The starting design is a 123-residue nanobody that sits against a largely helical surface of Csm2, a CRISPR system Cms protein from Lactobacillus.

Target sequence: MAFQAGRNNNRNQEPVKHIAEGITVSFKPNSYVSEAEEVIKACKNELHFKVRKDEITYSQLRKILAMTSTIYDLANMGDVETALEKVQYFKIQLIYTAGRNEAMREFIDASRLVLICDLISKYAERNKPVRKKLIRLCKYMEALVAYFKYYGGKD

Starting nanobody: QVQLVETGGGLVQPGGSLRLSCTASGFTFVKTFDYWVRQAPGKGLEWLSEIVSGLGDMSYADSVKGRFTISRDNAKNTLYLQMNSLQPDDTAVYFCAKFVSTYTSFTLPMEYWGQGTQVTVSS

Computed backbone of the complex, before any changes:
């Protein structure tokens, strides 16, 4: 038997709790703003905007939001095809950020941003309308940044 | 290493119902697009329905909207397709598929397919 008898306290490392597991994001027109708030509240309450040496900062979130500006403009102009190309670039930048910053990885995972990018791309492959979802992605990112600032996020 | 296995196919009379199941084995991904396609005799693949694990978003092809319902049991790693009001034109081999939305899949295929299950609708 490999387990030490007679106690519950051993040196087993507790699993790192991923805040995404406690959050529901449906990304629906009537819920995405309140879901953005819940993501930020979880980042604050469960992580204090930090994981080890890494932090979630306003500067990082503004850089991500800035990348949605072109997507928003293209979607509003009706150039959905080009907007979808920019979503792929946006997705790669999210992945790059998550790979270099553990706190941002928790935020990106909890907000479902990569999954939402893939949702939009899959809808387009199925010939489903995506213009409203493209705009909603951009507004969702805006809401995330707004709630980060509201709940005392630092830059 | 991920394997998908469909069950629940068979012979049913027009107007009948069947529930297909698709169970994944191997490493479990939590952010996936799970979907059903079918191939009628002599035809190409027809996408039917999709559910996005992690968001709960569901969509349907016009040909099955209102008759088919996709669902997922995450604890059992199982995808379902409830098919009601079946007609002879629904006769096909039904496949489940899984697209993995993750940046940790560089060493694994991004899309997995089952072997299919036969559904036959005839008197």
């Amino acid at each position: 038997m490999a387990f030490q008898a007679g106690r519950n306290n051993n040196r087993n490392q507790e699993p790192v709790k991923h805040i995404a597991e406690g959050i529901t994001v449906s990304f629906k027109p009537n819920s995405y703003v309140s879901e953005a708030e819940e993501v930020i509240k979880a980042c604050k309450n469960e992580l204090h905007f930090k994981v080890r040496k890494d932090e979630i900062t306003y500067s990082q979130l503004r850089k991500i939001l800035a990348m949605t500006s072109t997507i928003y403009d293209l979607a509003n102009m009706g150039d959905v095809e080009t907007a979808l190309e920019k979503v792929q670039y946006f997705k790669i930048q999210l992945i790059y950020t998550a790979g270099r910053n553990e706190a941002m990885r928790e935020f990106i995972d909890a907000s479902r941003l990569v999954l939402i990018c893939d949702l939009i791309s899959k809808y387009a492959e199925r010939n489903k309308p995506v213009r409203k979802k493209l705009i909603r992605l951009c507004k969702y990112m805006e809401a995330l940044v707004a709630y980060f600032k509201y709940y005392g996020g630092k830059d | 290493q991920v394997q998908l296995v469909e069950t629940g196919g068979g012979l049913v009379q027009p107007g009948g119902s069947l529930r297909l199941s698709c169970t994944a084995s191997g490493f479990t991904f939590v952010k996936t697009f799970d979907y059903w396609v079918r191939q009628a005799p002599g035809k190409g693949l027809e996408w039917l329905s999709e559910i996005v694990s992690g968001l709960g978003d569901m969509s349907y092809a016009d040909s099955v909207k209102g008759r088919f319902t996709i669902s997922r049991d995450n604890a059992k790693n199982t995808l379902y397709l409830q098919m009601n009001s079946l007609q002879p034109d629904d006769t096909a081999v039904y496949f489940c598929a899984k697209f993995v939305s993750t940046y940790t899949s560089f060493t694994l295929p991004m899309e997995y397919w089952g072997q299919g299950t036969q559904v036959t609708v005839s008197s």

Numbering runs sequentially along each chain and follows no antibody scheme. All structures and binding effects are computed rather than measured, and may be mistaken.

Binder Phe33, Val52 and Leu55 cover a hydrophobic patch around target Leu115 and Leu119. Nearby, binder Lys31, Glu50 and Asp57 form salt bridges with target Asp109, Arg126 and Lys28, respectively. CDR3 adds contacts through Phe99, Ser101 and Tyr103. Each variant is made from, and compared with, the best design so far, called the parent sequence.

## Variant 1: positions 31 and 103

Tryptophan in place of Lys31, with aspartate in place of Tyr103, is classed as reducing predicted affinity. In the parent, both residues bond with target Asp109, and binder Tyr103 also rests against target Ile95, Ala98 and Val114. The variant cannot be placed reliably. Losing a salt bridge and putting an acid near hydrophobic residues are both plausible costs.

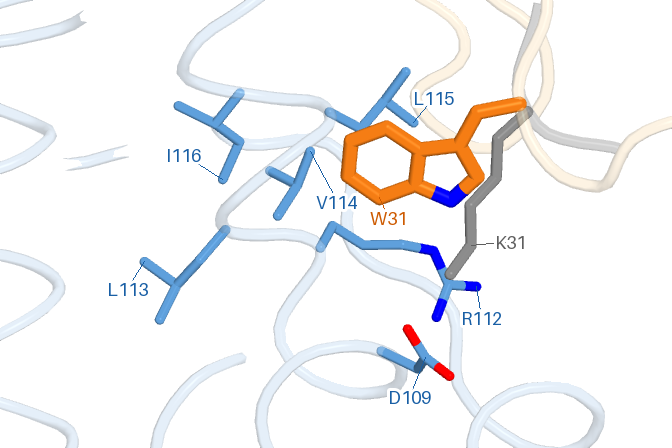
Tryptophan (orange) in place of Lys31 (gray), overlaid on the parent pose, with target residues including Asp109, Arg112 and Leu115 in blue. Here and below, any dashes link polar atoms that lie close in one sampled model; the text counts only contacts that most of the models share.

## Variant 2: position 52

With leucine in place of Val52, predicted affinity goes down. This CDR2 valine lies against target Leu115, while the leucine has no dependable modelled position. Both are hydrophobic, so size or branching is the likely problem.

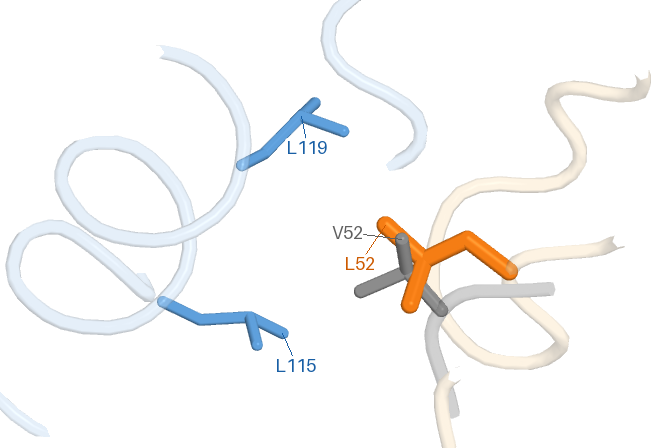
Leucine in place of Val52, beside target Leu115 and Leu119.

## Variant 3: position 102

With glycine in place of Thr102, the modelled association seems to improve greatly. The CDR3 threonine makes no consistent target contact, and glycine only grazes target Ile95, Val114 and Asp118. These contacts hardly explain the gain, though a flexible residue without a side chain may let the loop settle closer. Gly102 is carried forward.

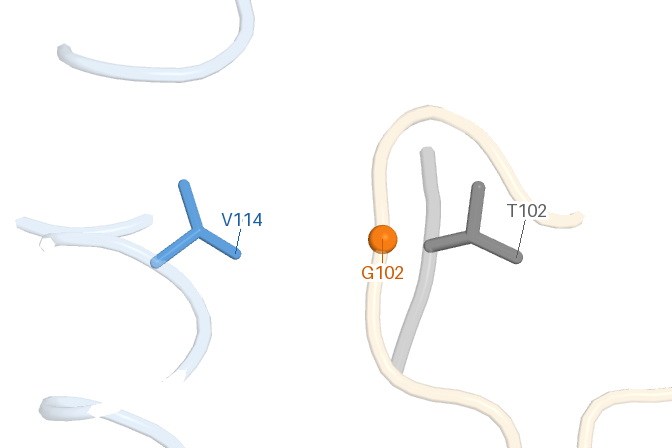
Glycine in place of Thr102, near target Val114.

## Variant 4: positions 30 and 58

The variant with arginine in place of Val30 and isoleucine in place of Met58 has higher predicted affinity than the parent sequence. In CDR1, valine has no steady partner, whereas arginine brushes target Glu21, suggesting some charge attraction. At CDR2 position 58, both side chains just reach target Tyr123. This comparison cannot separate the swaps, and both are kept.

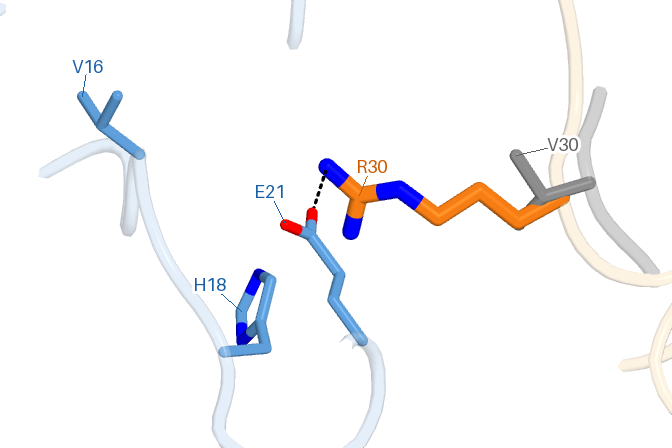
Arginine in place of Val30, with target Val16, His18 and Glu21.

## Variant 5: positions 29 and 33

Tyrosine in place of Phe29, with glycine in place of Phe33, is predicted to be strongly affinity-reducing. In the parent's CDR1, Phe29 contacts target Met1, and Phe33 spans target Leu115, Asp118, Leu119 and Lys122. No reliable pose emerges. Removing the central ring probably leaves a gap, although the other swap may contribute.

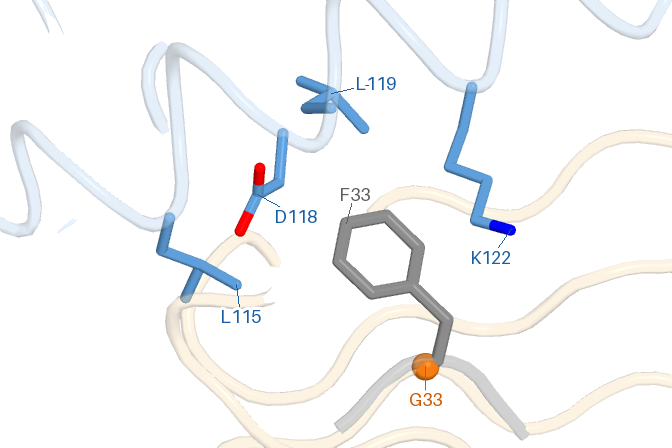
Glycine in place of Phe33, overlaid on the parent pose, with target Leu115, Asp118, Leu119 and Lys122.

## Variant 6: position 111

With tyrosine in place of Glu111, computed affinity falls. A glancing CDR3 contact with target Lys122 becomes a hydrogen bond. However, binder Lys31 loses its hydrogen bond to the backbone of target Asp109, and binder Trp47 and Ser59 lose their packing against target Lys128. These losses, and the removal of a negative charge near a lysine, may outweigh the new bond.

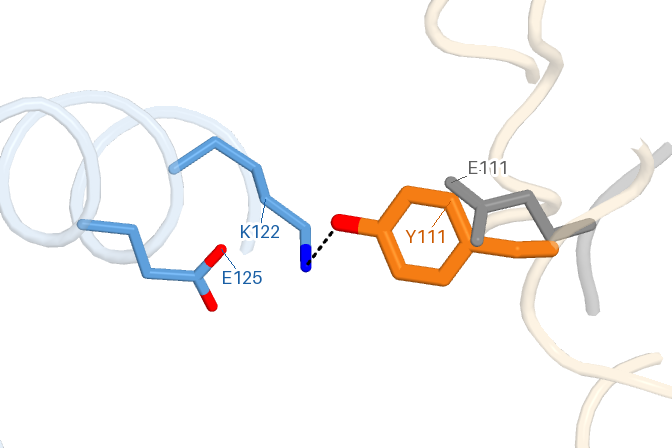
Tyrosine in place of Glu111, with target Lys122 and Glu125.

## Variant 7: position 108

With phenylalanine in place of Leu108, the predicted association seems to hold. Neither side chain at this CDR3 position engages the target consistently, which fits the outcome. The parent sequence keeps Leu108.

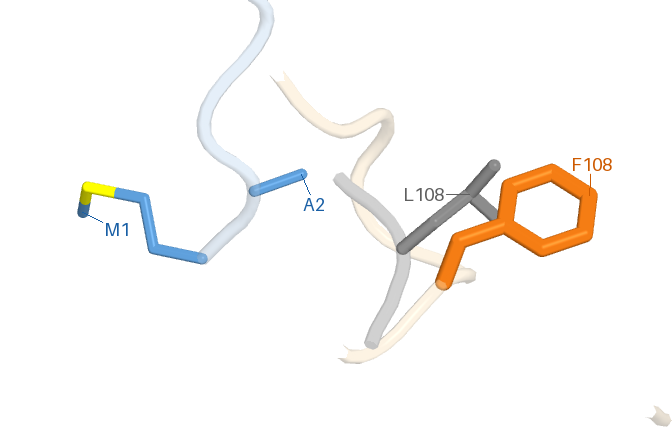
Phenylalanine in place of Leu108, with target Met1 and Ala2.

## Variant 8: positions 52 and 58

The variant with proline in place of Val52 and phenylalanine in place of Ile58 has far lower predicted affinity than the parent sequence. The original CDR2 residues contact target Leu115 and, faintly, Tyr123, respectively, but the variant's placement is uncertain. Proline may distort the backbone, or the added ring may fit poorly.

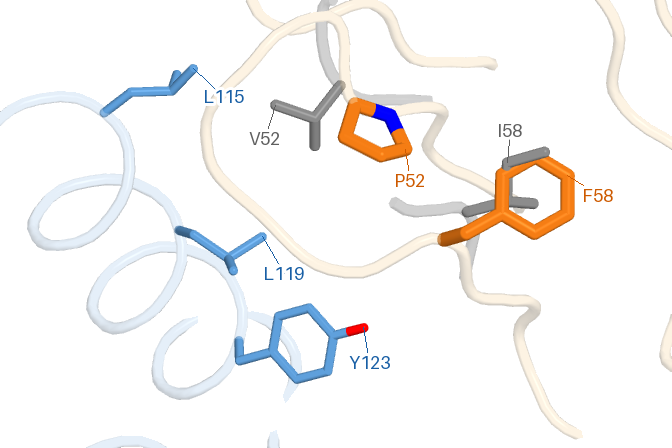
Proline in place of Val52 and phenylalanine in place of Ile58, with target Leu115, Leu119 and Tyr123.

## Variant 9: positions 55 and 103

Phenylalanine in place of Leu55, with leucine in place of Tyr103, is classed as sharply reducing predicted affinity. Binder Leu55 nestles among target Val25, Arg112, Leu115, Ile116 and Leu119, while binder Tyr103 in this parent meets target Ile95. The variant yields no trustworthy complex. A rigid ring could crowd the leucine's pocket, but either swap may be responsible.

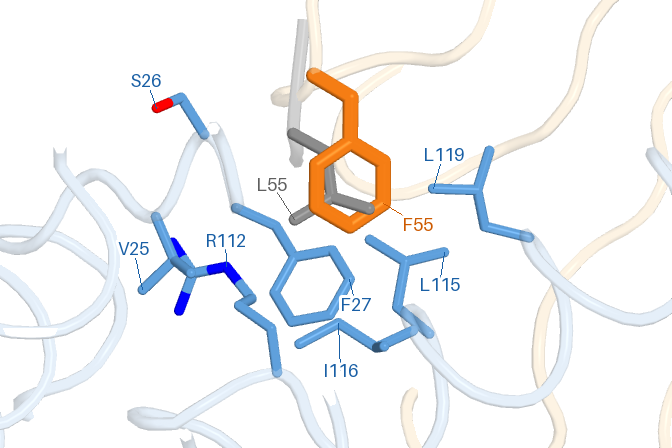
Phenylalanine in place of Leu55, among target Val25, Arg112, Leu115, Ile116 and Leu119.

## Variant 10: position 101

With phenylalanine in place of Ser101, predicted affinity drops steeply. The CDR3 serine hydrogen-bonds to target Asp118. Phenylalanine cannot make that bond, and lies against target Leu115, Asp118, Leu119 and Lys122 in a different binding pose. Binder Phe33 covers those same residues in the parent, so the new ring may compete for an occupied surface.

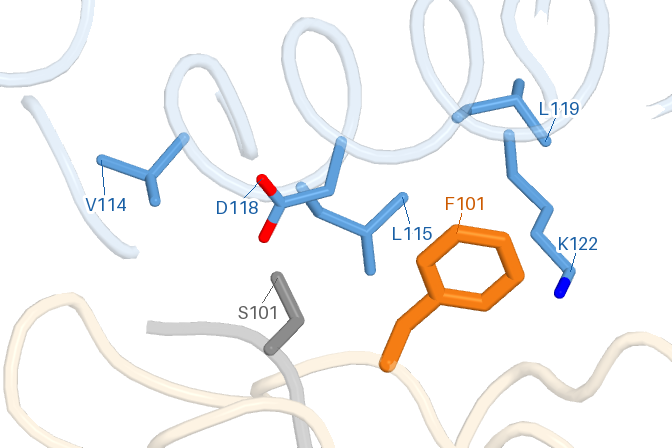
Phenylalanine in place of Ser101, with target Leu115, Asp118, Leu119 and Lys122.

## Variant 11: positions 59 and 101

With tyrosine in place of Ser59 and proline in place of Ser101, the modelled association seems to deteriorate severely. In the parent, Ser59 of CDR2 touches target Lys128, and Ser101 of CDR3 bonds to target Asp118. The new contacts cannot be assigned with confidence. Proline removes a hydroxyl and constrains the loop, while tyrosine adds bulk, and either could be costly.

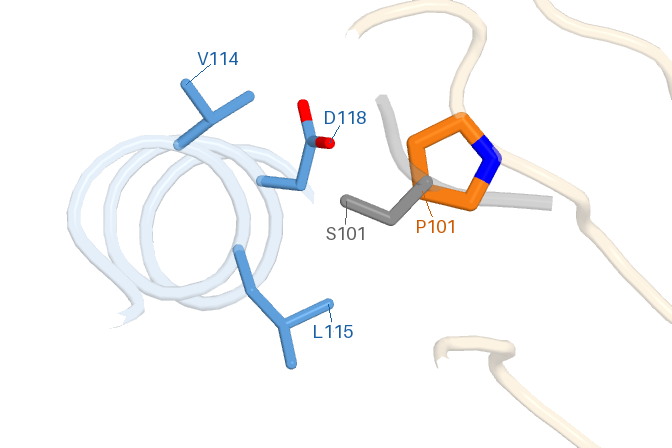
Proline in place of Ser101, with target Val114, Leu115 and Asp118.

## Variant 12: positions 33 and 108

For tyrosine in place of Phe33 and lysine in place of Leu108, computed affinity is greatly decreased relative to the parent sequence. No dependable pose is found. Binder Phe33 covers target Leu115 and Leu119, whereas binder Leu108 has no steady partner. An extra hydroxyl on that hydrophobic patch is therefore the likelier cause, though the new charge cannot be excluded.

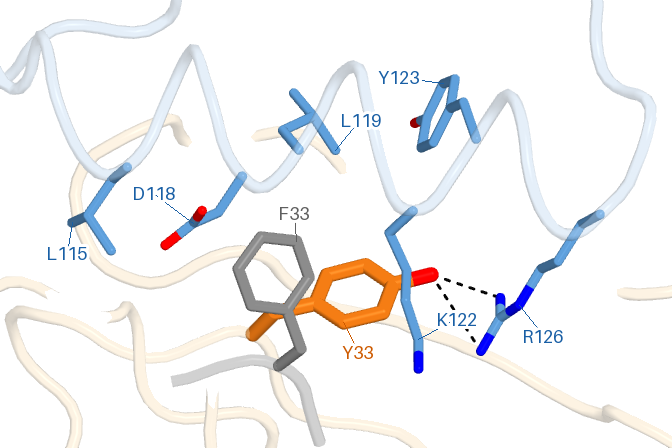
Tyrosine in place of Phe33, with target Leu115, Asp118, Leu119 and Lys122.

## Variant 13: position 57

Tyrosine in place of Asp57 is predicted to be strongly affinity-reducing. The CDR2 aspartate forms a salt bridge with target Lys28 and a hydrogen bond with target Tyr123. Tyrosine gives up both, instead bonding to target Arg136 and the backbone of target Phe27, and touching target Phe27, Lys28, Leu119 and Lys133. Elsewhere, binder Tyr103 gains contacts, while binder Ser59 and Tyr60 lose hold of target Lys128. The new interactions apparently cannot replace the original polar network.

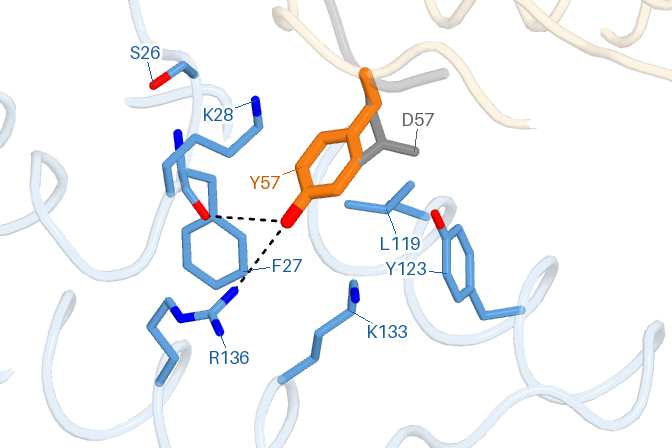
Tyrosine in place of Asp57, with target Phe27, Lys28, Tyr123, Lys133 and Arg136.

## Variant 14: position 35

With tryptophan in place of Tyr35, expected affinity goes down sharply. The CDR1 tyrosine only skims target Arg126. Tryptophan leans on target Lys122, and binder Ser59 loses contact with target Lys128. The contacts do not account for so large a change, though the bigger ring may disturb neighboring binder residues.

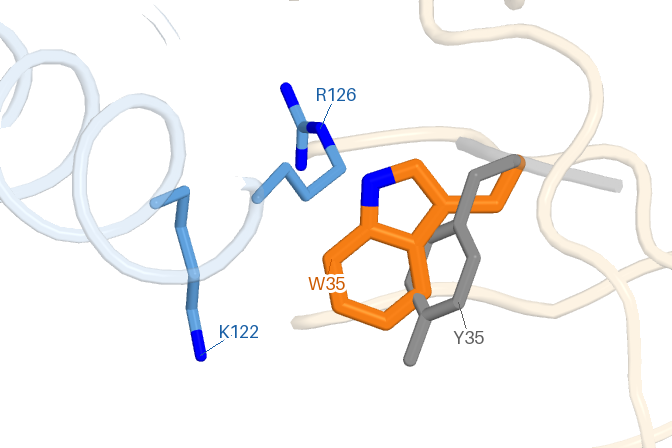
Tryptophan in place of Tyr35, with target Lys122 and Arg126.

## Variant 15: position 31

With tyrosine in place of Lys31, the predicted association seems to improve. The CDR1 lysine touches target Leu115 and forms a salt bridge and a hydrogen bond with target Asp109, but sits near the positive charge of target Arg112. Tyrosine also hydrogen-bonds to that aspartate and rests against all three residues. Broader packing and relief from repulsion plausibly outweigh the lost salt bridge. Tyr31 joins the parent sequence.

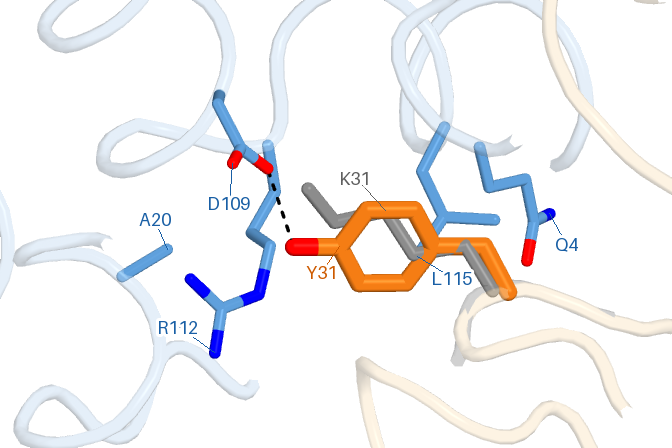
Tyrosine in place of Lys31, with target Asp109, Arg112 and Leu115.

## Variant 16: position 101

The variant with histidine in place of Ser101 has lower predicted affinity than the parent sequence. Histidine retains serine's hydrogen bond to target Asp118 and adds contact with target Val114. The pose shifts, however, with binder Phe106 reaching target Arg105 and binder Leu55 leaving target Ser26. This suggests that small size matters here as well as hydrogen bonding.

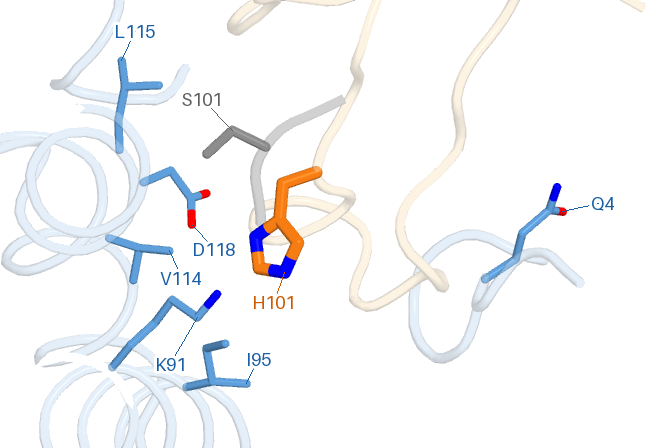
Histidine in place of Ser101, with target Val114, Leu115 and Asp118.

## Variant 17: position 30

Valine in place of Arg30, a return to the starting residue, is classed as reducing predicted affinity. In this parent, the arginine forms a salt bridge with target Asp109. Valine finds no steady partner, the pose shifts, and binder Ser101 loses its packing against target Asp118. This isolates a benefit of arginine in the present background, probably from its charge, and Arg30 stays.

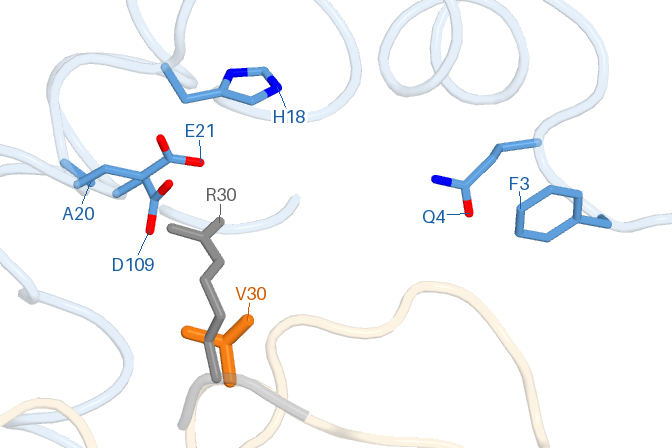
Valine in place of Arg30, with target His18, Glu21 and Asp109.

## The final design and what the predictions favor

The best design overall is variant 15, whose predicted binding is far better than that of the start. It carries arginine in place of Val30, tyrosine in place of Lys31, isoleucine in place of Met58 and glycine in place of Thr102. Its interface is modelled with confidence and includes a hydrogen bond from the backbone of binder Gly102 to target Asp118.

Final nanobody: QVQLVETGGGLVQPGGSLRLSCTASGFTFRYTFDYWVRQAPGKGLEWLSEIVSGLGDISYADSVKGRFTISRDNAKNTLYLQMNSLQPDDTAVYFCAKFVSGYTSFTLPMEYWGQGTQVTVSS

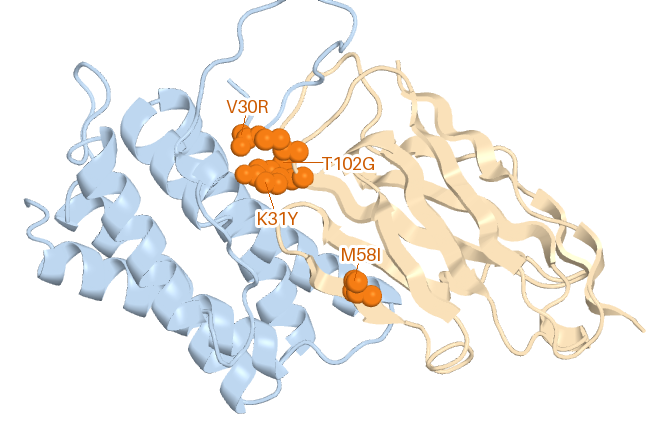
The final complex, with the target in pale blue, the binder in pale orange and side chains that differ from the start as orange spheres.

The predictions favor a closely fitted hydrophobic center, with binder Phe33, Val52 and Leu55 over target Leu115 and Leu119, and binder Tyr103 against target Ile95. Of these, only position 52 is changed alone, so the evidence for the others is less direct.

Around that center, they favor matched polar partners. Target Asp109 is served by arginine at binder position 30 and tyrosine at 31, which avoids the lysine's charge beside target Arg112. Target Asp118 is served by a small hydrogen-bonding residue at binder position 101, followed by glycine. Target Lys28 calls for an acid at binder position 57, and the unvaried binder Glu50 pairs similarly with target Arg126.

The predictions disfavor added bulk at binder positions 35, 52 and 101, and tyrosine in place of Asp57 or Glu111. On this surface, a new contact is seldom expected to help if it displaces the existing ones.